# Designing an antibody Fv against a DUF6894 protein

The target is a DUF6894 domain-containing protein from Aureimonas sp. Leaf454.

Target sequence: MRYFFHVRQHSALLKDDDGIELDGIDIVLQEATAGARDIMAERLKQGCPLDVNTTFEVHDEAGSVVLSLSFASVLLMSIKPIEPQIHAPQGRGKAATASSRRP

Starting heavy (HC) and light (LC) chains, each numbered sequentially: VH: QVQLVQSGAEVKKPGASVKVSCETSGYSSPGPYVSWVRQAPGHGLEWMGWINMDSDTTNYAQKLQGRVTMTTDTSTSTAYMELRSLRSDDTAVYYCARGLGDDLGLQYWGQGTLVTVSS VL: DIQMTQSPSSVSASVGDRVTITCRASQGVYGYLAWFQHKPGKAPKLLIYAADRLESGVPSRFSGSGSGTDFTLTISSLQPEDFATYYCQQTIINRFTFGQGTRLEIK

Predicted structure:
Amino acid sequence: MRYFFHVRQHSALLKDDDGIELDGIDIVLQEATAGARDIMAERLKQGCPLDVNTTFEVHDEAGSVVLSLSFASVLLMSIKPIEPQIHAPQGRGKAATASSRRP
Amino acid sequence: QVQLVQSGAEVKKPGASVKVSCETSGYSSPGPYVSWVRQAPGHGLEWMGWINMDSDTTNYAQKLQGRVTMTTDTSTSTAYMELRSLRSDDTAVYYCARGLGDDLGLQYWGQGTLVTVSS
Amino acid sequence: DIQMTQSPSSVSASVGDRVTITCRASQGVYGYLAWFQHKPGKAPKLLIYAADRLESGVPSRFSGSGSGTDFTLTISSLQPEDFATYYCQQTIINRFTFGQGTRLEIK
């Protein structure tokens, strides 16, 4: 099936006019995740802020939304929480998954 | 803080329609998605769909396709859910909910709107 | 649609007990899994998002784990206010389904 990986930024939609043939929703999610990572990695290389409010709004050929993947979610799942006693900026602490958000 | 305030309870007859409103207020802006979730008596939570308030893009549960319409009025930060051709099994508490994105959970919930469908 | 199956359907427990509730997705949802607490007459309350992230203001006795298809919610030391119905929801693949619920009752 052909899927269209549109990029949503607030009310603006950057359309994917070509789409890509993919074999199921698992592959669609994998490709959207990889694309979001690639975009954010390039932004980091350029010293640009990450726009975590950007979303992949993936549509099928009928124009129906099949998933909506936020860049915030991709980043969140790639980052471990910063431990309360940070001495280095890397955030390398491995806490349990309980909340470690600082006020 | 973000607050979602829904319209009041409604009593309807089978075959009628109901339109529930959900107004967002507060100091911070949540993500653009407003989800609608209902719970019939003795049943669990049922996702009905969402609308993106920035784009009016909608996404409906399959079982409700053709009977539900979600709309927005961005000038008042209000989302609407209309359910048509009501049946007695549509009796439920209807909630609106919002989060940072629709993929990161529903952080803010309205107080619920009881819709009773009875003859 | 992705089916979300919770286990058990109900559990009786005492204050101070450790309680574990499971949620299984019919296909991979990768970690896009939320847990909600629902009490009669109140709106549902988000406890956990992204499988293991504790929502602000939620007590630390709640924790989530899992990835792929199998997820758990754990309450380490049950309190009187924790008697409620708990729901999981997958939050990534259209159409975002809830589990059928797990009712946690006082023993």
């Amino acid at each position: 099936m052909r899927y269209f990986f549109h990029v949503r930024q607030h009310s603006a939609l950057l359309k994917d006019d070509d789409g890509i043939e993919l074999d199921g929703i698992d592959i669609v999610l994998q490709e959207a995740t990889a694309g979001a990572r690639d975009i954010m990695a390039e932004r980091l290389k350029q010293g640009c802020p990450l726009d975590v409010n950007t979303t992949f709004e993936v549509h099928d050929e009928a124009g129906s939304v099949v998933l909506s993947l936020s860049f915030a979610s991709v980043l969140l799942m790639s980052i471990k929480p910063i431990e309360p006693q940070i001495h280095a900026p890397q955030g390398r602490g491995k806490a349990a998954t309980a909340s470690s958000r600082r006020p | 803080q973000v607050q979602l305030v829904q319209s009041g309870a409604e009593v309807k007859k089978p075959g009628a329609s109901v339109k529930v409103s959900c107004e967002t207020s507060g100091y911070s802006s949540p993500g653009p998605y407003v989800s609608w979730v209902r719970q019939a008596p003795g049943h669990g939570l049922e996702w009905m769909g969402w609308i993106n308030m920035d784009s009016d893009t909608t996404n409906y549960a399959q079982k409700l396709q053709g009977r539900v319409t979600m709309t927005t009025d961005t000038s008042t930060s209000t989302a609407y859910m209309e359910l048509r051709s009501l049946r007695s099994d549509d009796t439920a508490v209807y909630y609106c909910a919002r989060g940072l994105g629709d993929d990161l959970g529903l952080q803010y919930w309205g107080q619920g709107t009881l819709v009773t469908v009875s003859s | 649609d992705i089916q979300m199956t919770q286990s058990p359907s109900s559990v009786s427990a005492s204050v101070g007990d450790r309680v574990t509730i499971t949620c299984r997705a019919s296909q991979g949802v990768y970690g896009y899994l939320a847990w909600f607490q629902h009490k009669p007459g109140k709106a549902p309350k988000l406890l956990i998002y992204a499988a293991d992230r504790l929502e602000s203001g939620v007590p630390s006795r709640f924790s989530g784990s899992g990835s792929g298809t199998d997820f758990t919610l754990t309450i380490s030391s049950l309190q009187p206010e924790d008697f409620a119905t708990y729901y999981c929801q997958q939050t990534i693949i259209n159409r975002f389904t809830f589990g059928q619920g797990t009712r946690l009752e006082i023993k």

Nothing here is measured in an assay; every structure and every effect on binding is a computed prediction.

## Design 1: LC D52A, I92Q and N94M

LC I92 rests against target L29 and L69, LC N94 hydrogen-bonds to the backbone of target V65 and V66, and LC D52 makes no lasting contact. For binding, is this design an improvement or a regression from the starting baseline?

Prediction: A large regression, so the baseline stays. No reliable complex emerges. Polar glutamine may suit the target leucines poorly, and methionine cannot replace asparagine's side-chain hydrogen bond.

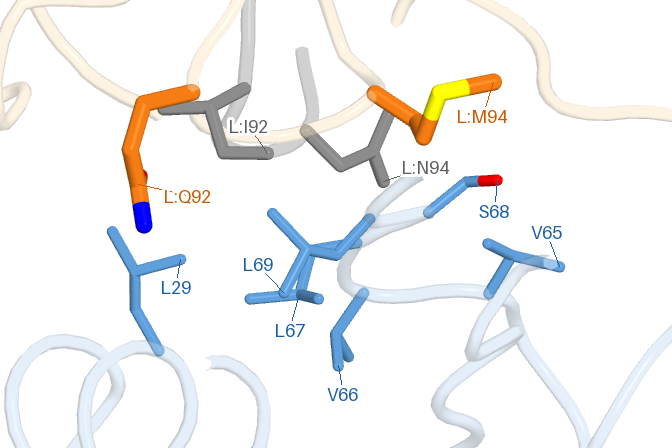
LC N94M and I92Q overlaid on the baseline pose near target L29, V65, V66 and L69, with old side chains gray, new ones orange and target residues blue. These views use one predicted model apiece and draw its polar contacts as dashes; the discussion ignores those that don't recur across predictions.

## Design 2: LC Y30L, D52N and N94L

LC Y30 leans on target L29, LC N94 meets target V65 and V66, and LC D52 has no steady partner. How do these substitutions change binding?

Prediction: They erode it sharply and are dropped. The binder's placement is uncertain, but leucine at LC 94 may leave a target backbone group without its hydrogen-bond partner.

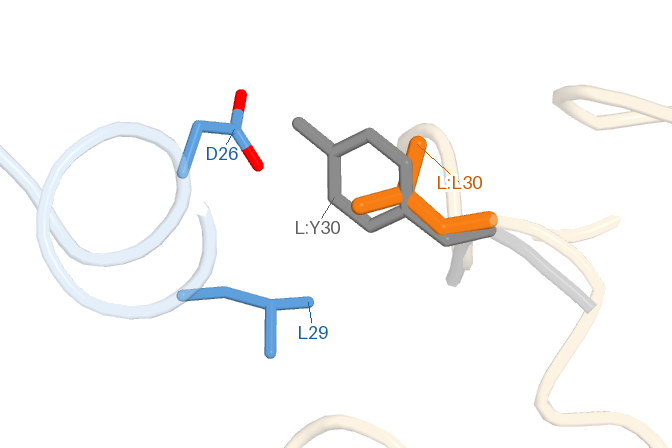
LC Y30L overlaid on the baseline pose beside target D26 and L29.

## Design 3: HC D54F and LC N94L

HC D54 lies against target loop residues H10 and S11, while LC N94 bonds to the target backbone at V65 and V66. Is this pair likely to harm binding?

Prediction: Yes, likely harmful, and the baseline stands. There is no dependable structure. Both substitutions put hydrophobic groups beside polar partners, and either could be responsible.

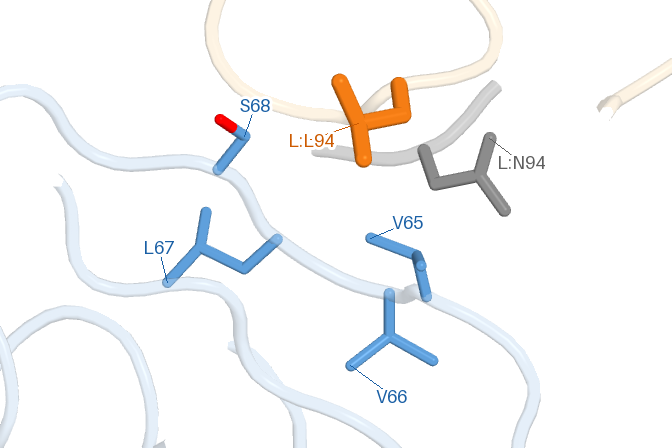
LC N94L beside target V65 through S68.

## Design 4: HC Y33I with LC G28S and Y49L

HC Y33 hydrogen-bonds to target S68, framework residue LC Y49 contacts target L76, and LC G28 has no stable contact. Does this design improve on the baseline's binding or regress?

Prediction: It regresses badly and is set aside. Losing both aromatic rings may reshape the binding surface, though no trustworthy pose is available to show it.

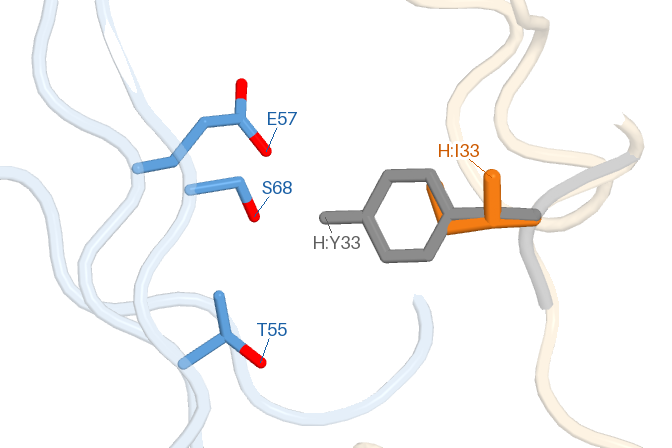
HC Y33I overlaid on the baseline pose near target T55, E57 and S68.

## Design 5: HC N59Y and D102S with LC I92M

HC N59 grazes target V65, HC D102 grazes target S68, and LC I92 sits against target L29 and L69. What do these substitutions do to binding?

Prediction: They weaken it greatly, and none is kept. The complex is unresolved. Methionine preserves hydrophobic character, so if LC 92 contributes to the loss, shape may be the reason.

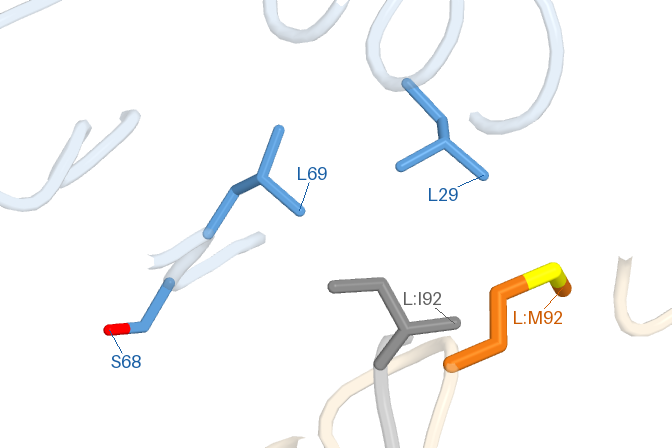
LC I92M near target L29, S68 and L69.

## Design 6: LC Y32M and Y49F

LC Y32 contacts target L69, S73 and M77 and hydrogen-bonds to that serine. LC Y49 meets target L76 on the same helix. Is replacing these tyrosines likely to hurt binding?

Prediction: Yes, severely, so both stay. The binder finds no convincing position. Phenylalanine keeps the ring at LC 49, making the loss of both ring and hydroxyl at LC 32 the likelier cause.

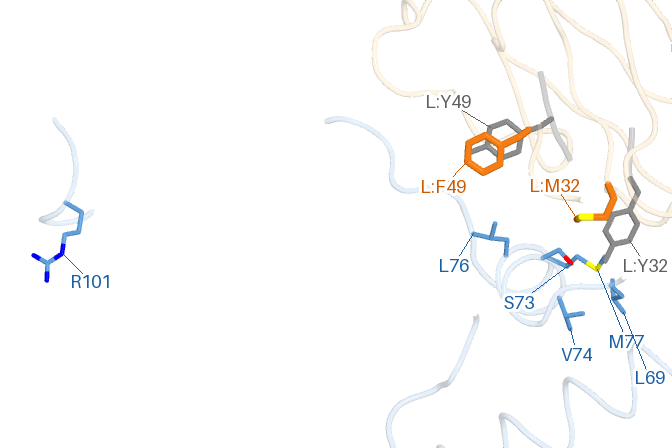
LC Y32M and Y49F near target L69, S73, L76 and M77.

## Design 7: LC Y30G, I92V and N94S

LC Y30 and I92 share target L29, LC I92 also reaches target L69, and LC N94 pairs with target V65 and V66. Is shrinking them an improvement or a regression for binding?

Prediction: Neither; it performs on par, and the baseline is unchanged. LC S94 preserves the hydrogen bonds, suggesting that a small polar residue suffices. LC V92 keeps target L29 and adds a backbone hydrogen bond with target S68. That may offset LC G30 only skimming target L29 and HC Y33 losing its bond to target S68.

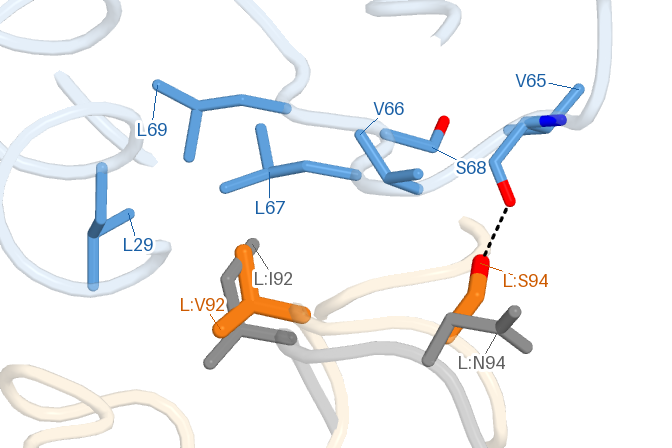
LC I92V and N94S near target L29 and V65 through L69.

## Design 8: HC L104I and LC D52T

HC L104, in CDR-H3, lies against target helix residues A72 and S73; LC D52 has no regular contact. How does binding respond?

Prediction: It falls steeply, and the pair is discarded. No credible pose explains why. Isoleucine's branch near the backbone may fit poorly, or LC D52 may matter indirectly.

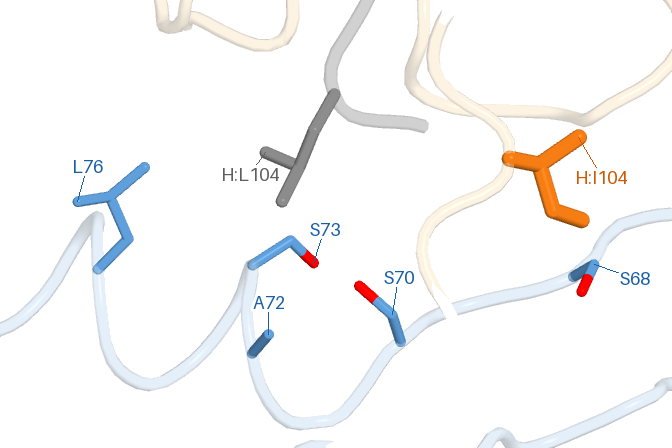
HC L104I overlaid on the baseline pose near target A72, S73 and L76.

## Design 9: HC N59G and D102Y with LC Y32L

HC N59 and D102 brush target V65 and S68, respectively, while LC Y32 engages target L69, S73 and M77. Are these substitutions likely to damage binding?

Prediction: Yes, heavily, so the baseline holds. The binding geometry is unclear. Leucine cannot supply tyrosine's hydrogen bond to target S73, although the HC substitutions may also contribute.

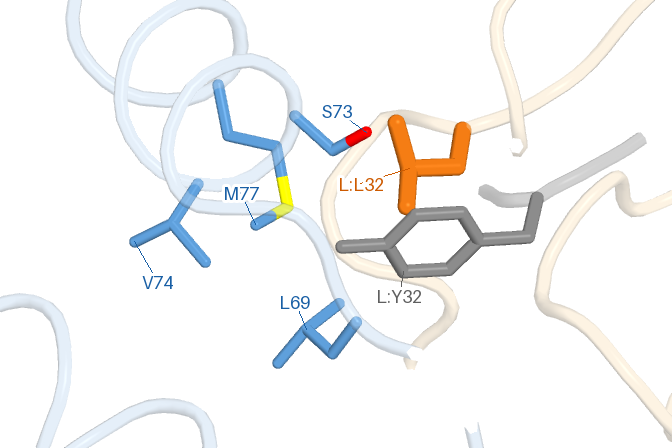
LC Y32L near target L69, S73, V74 and M77.

## Design 10: HC D102P with LC N94S and F96Y

HC D102 lightly touches target S68, LC N94 bonds to target V65 and V66, and LC F96 has no persistent contact. In binding terms, is this a step forward or back?

Prediction: A step forward, and it becomes the baseline. LC S94 keeps the existing bonds and adds one to the backbone of target V66. LC Y96 just reaches target L67 and S68, and HC P102 stays marginal. Serine may fit the strand edge better, and proline may stiffen CDR-H3, but neither effect is isolated.

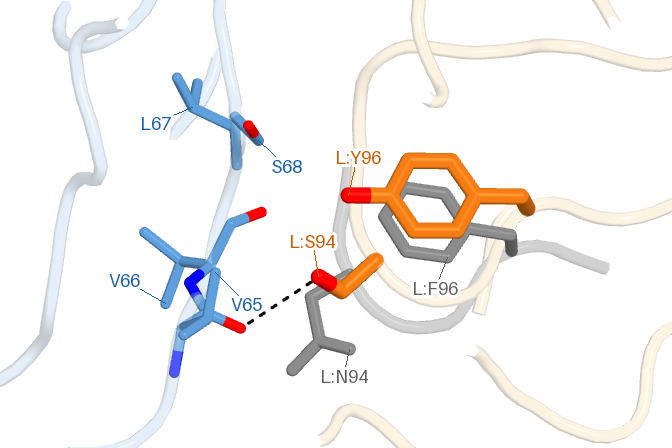
LC N94S and F96Y beside target V65 through S68.

## Design 11: LC V29I and Y30Q

In CDR-L1, LC V29 makes no steady contact and LC Y30 rests on target L29. How does this pair change binding?

Prediction: It boosts binding, and both substitutions join the baseline. LC Q30 retains target L29 and also contacts and hydrogen-bonds to target T33, a helical turn away. LC I29 grazes target L29, while HC D103 loses some packing against target S70. Glutamine's reach and polar tip plausibly suit this mixed surface, though isoleucine may help.

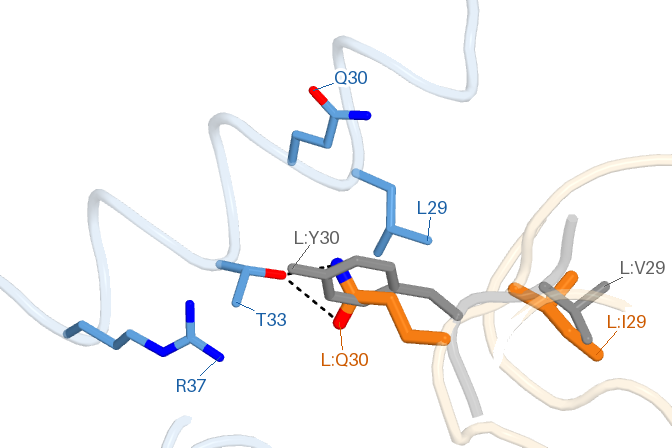
LC Y30Q and V29I near target L29, Q30, T33 and R37.

## Design 12: HC T57Y and D103Y with LC S94L

All the old residues make hydrogen bonds: HC T57 to target R8, HC D103 to target S70 and S73, and LC S94 to target V65 and V66. Is enlarging them likely to be harmful to binding?

Prediction: Yes, very harmful, and nothing carries forward. No clear binding mode remains, perhaps because bulky groups cannot reproduce these close polar contacts.

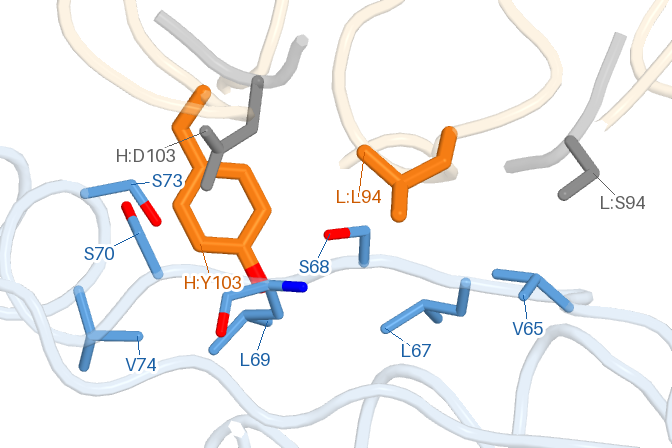
HC D103Y and LC S94L overlaid on the baseline pose near target V65, S70 and S73.

## Design 13: HC G101F and L106M with LC G28N

HC G101 and L106, both in CDR-H3, lack steady contacts, and LC G28 only skims target L29. Is this an improvement or a regression in binding?

Prediction: An improvement, giving a new baseline. HC F101 settles against target N53, T55, S70 and A72, whereas HC M106 and LC N28 add no contacts. HC N59 and D103 gain packing against target V65 and S70, respectively, and HC Y33 loses its bond to target S68. The ring covering unused surface is the likeliest explanation, although it is not tested alone.

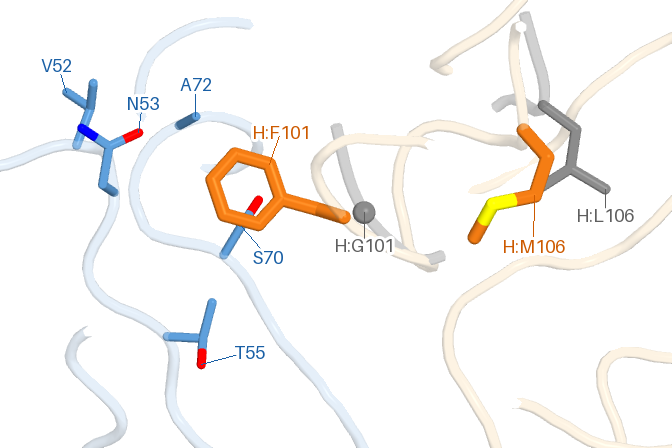
HC G101F and L106M with target N53, T55, S70 and A72.

## Design 14: HC F101L with LC Y32H and I92Y

HC F101 covers target N53, T55, S70 and A72. LC Y32 meets target S73 and M77, and LC I92 meets target L29, L67 and L69. What happens to binding?

Prediction: It erodes sharply, so the baseline remains. HC L101 keeps only target N53 and S70, LC H32 only target M77, and LC Y92 only target L29. LC Q30 also loses its packing against target L29 and its bond to target T33. The loss probably reflects a poorer fit at several sites.

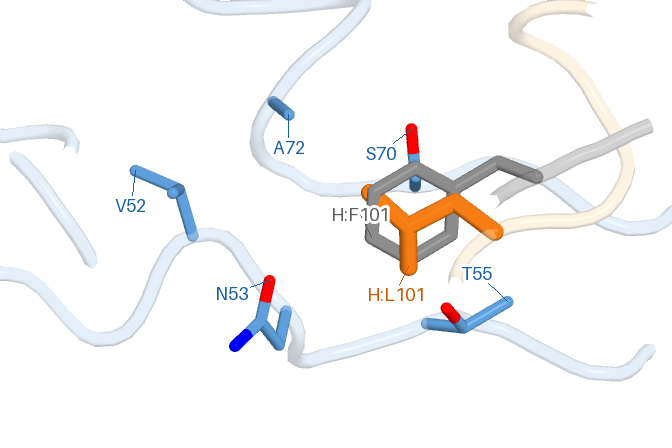
HC F101L near target N53, T55, S70 and A72.

## Design 15: HC S55R and LC Y32W

HC S55 sits at the fringe of target R8, H10 and S11. LC Y32 bonds to target S73 and contacts target M77. Are larger residues likely to impair binding?

Prediction: Yes, likely harmful, and neither is adopted. LC W32 keeps these contacts and adds target L29, L69 and V74, but LC Q30 loses its bond to target T33. HC R55 has no steady contact, possibly because target R8 repels it. Broader contact at one position need not improve the whole design.

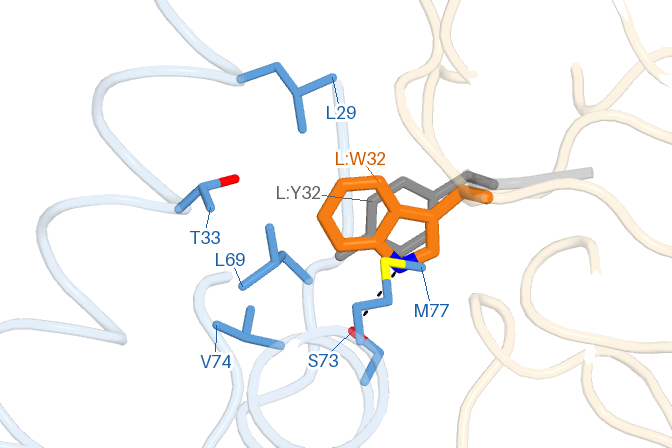
LC Y32W among target L29, T33, L69, S73, V74 and M77.

## Design 16: HC D54A, T57R and F101S

HC D54 touches target S11, HC T57 bonds to target R8, and HC F101 spans target N53, T55, S70 and A72. Does binding improve or regress?

Prediction: It regresses greatly, leaving the baseline in place. The binder cannot be placed reliably. Serine probably gives up the ring's packing, while removing an acid and adding arginine may be unfavorable near target R8.

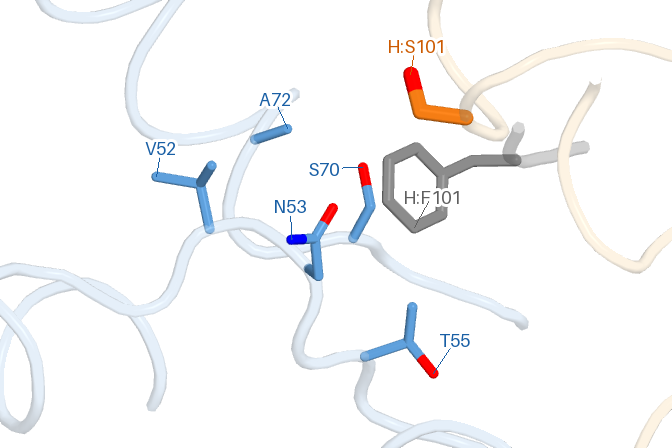
HC F101S overlaid on the baseline pose near target N53, T55, S70 and A72.

## Design 17: HC L104F with LC Q30L and Y32L

HC L104 contacts target S73 and L76, while LC Q30 and Y32 hydrogen-bond to target T33 and S73, respectively. How do these hydrophobic replacements affect binding?

Prediction: They weaken it and are not kept. HC F104 adds target A72 and LC L30 adds target M77, but both hydrogen bonds disappear. LC L32 scarcely reaches target L69 and S73, and HC F101 loses target A72. The added packing apparently fails to compensate.

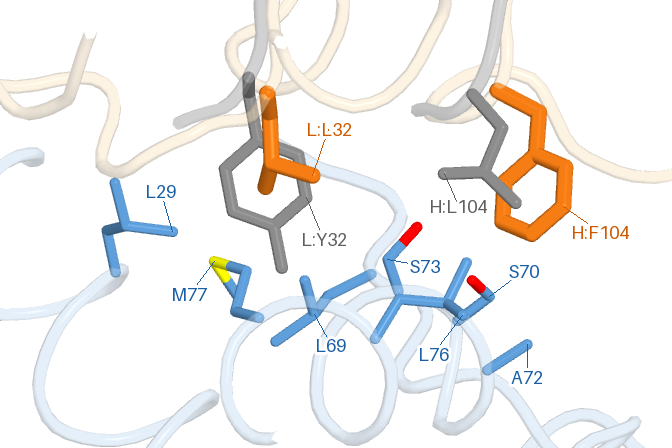
HC L104F and LC Y32L near target L69, A72, S73, L76 and M77.

## Design 18: HC D103I and LC N28G

HC D103 lies against target L69 and S70, hydrogen-bonding to the latter's backbone and side chain and to target S73. LC N28 brushes target L29. Is binding likely to suffer?

Prediction: Yes, greatly, so the baseline stands. HC I103 merely rests against target S73, and LC G28 remains peripheral. LC Y32 loses its bond to target S73, and HC F101 loses target N53. Losing aspartate's network probably outweighs new hydrogen bonds from HC Y33 and N59.

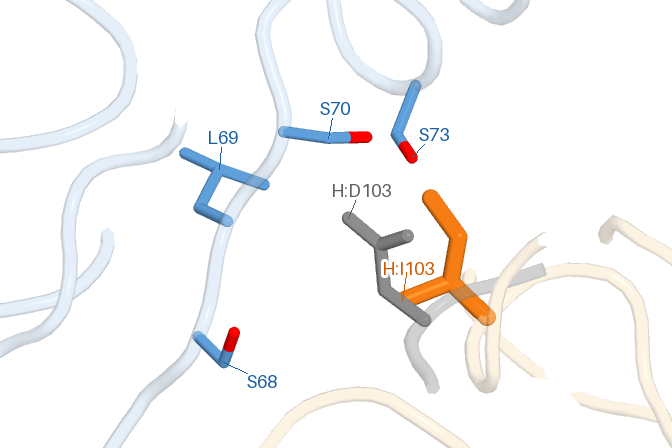
HC D103I beside target S68, L69, S70 and S73.

## The final design

Design 13 is the best overall, with predicted binding far better than the start. It carries HC G101F, D102P and L106M, and LC G28N, V29I, Y30Q, N94S and F96Y, and its interface is modelled with confidence.

Final sequence: VH: QVQLVQSGAEVKKPGASVKVSCETSGYSSPGPYVSWVRQAPGHGLEWMGWINMDSDTTNYAQKLQGRVTMTTDTSTSTAYMELRSLRSDDTAVYYCARGLFPDLGMQYWGQGTLVTVSS VL: DIQMTQSPSSVSASVGDRVTITCRASQNIQGYLAWFQHKPGKAPKLLIYAADRLESGVPSRFSGSGSGTDFTLTISSLQPEDFATYYCQQTIISRYTFGQGTRLEIK

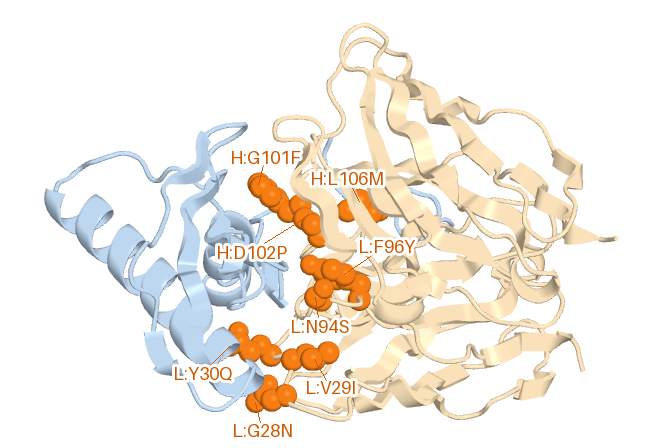
The final complex, with the target pale blue, the binder pale orange and side chains that differ from the start as orange spheres.

## What this target wants from a binder

The predictions favor an aspartate at HC 103 bonding to target S70 and S73, with a tyrosine at LC 32 sharing target S73 and contacting target M77. Alongside, they favor phenylalanine at HC 101 over target N53, T55, S70 and A72, and leucine at HC 104 against the helix.

Along the target strand, they favor a small polar residue at LC 94 for the backbone of V65 and V66, and isoleucine or possibly valine at LC 92 for the nearby leucines. Glutamine at LC 30 suits target L29 and T33. HC T57 keeps its bond to target R8, while HC W50, LC R53 and LC I93 also make contacts but are never varied.

Because substitutions always come in groups, these preferences are inferences. The predictions argue against hydrophobic residues at LC 94 or HC 103, replacing LC Y32, shrinking HC F101, placing arginine near target R8, and trading the central hydrogen bonds for extra bulk.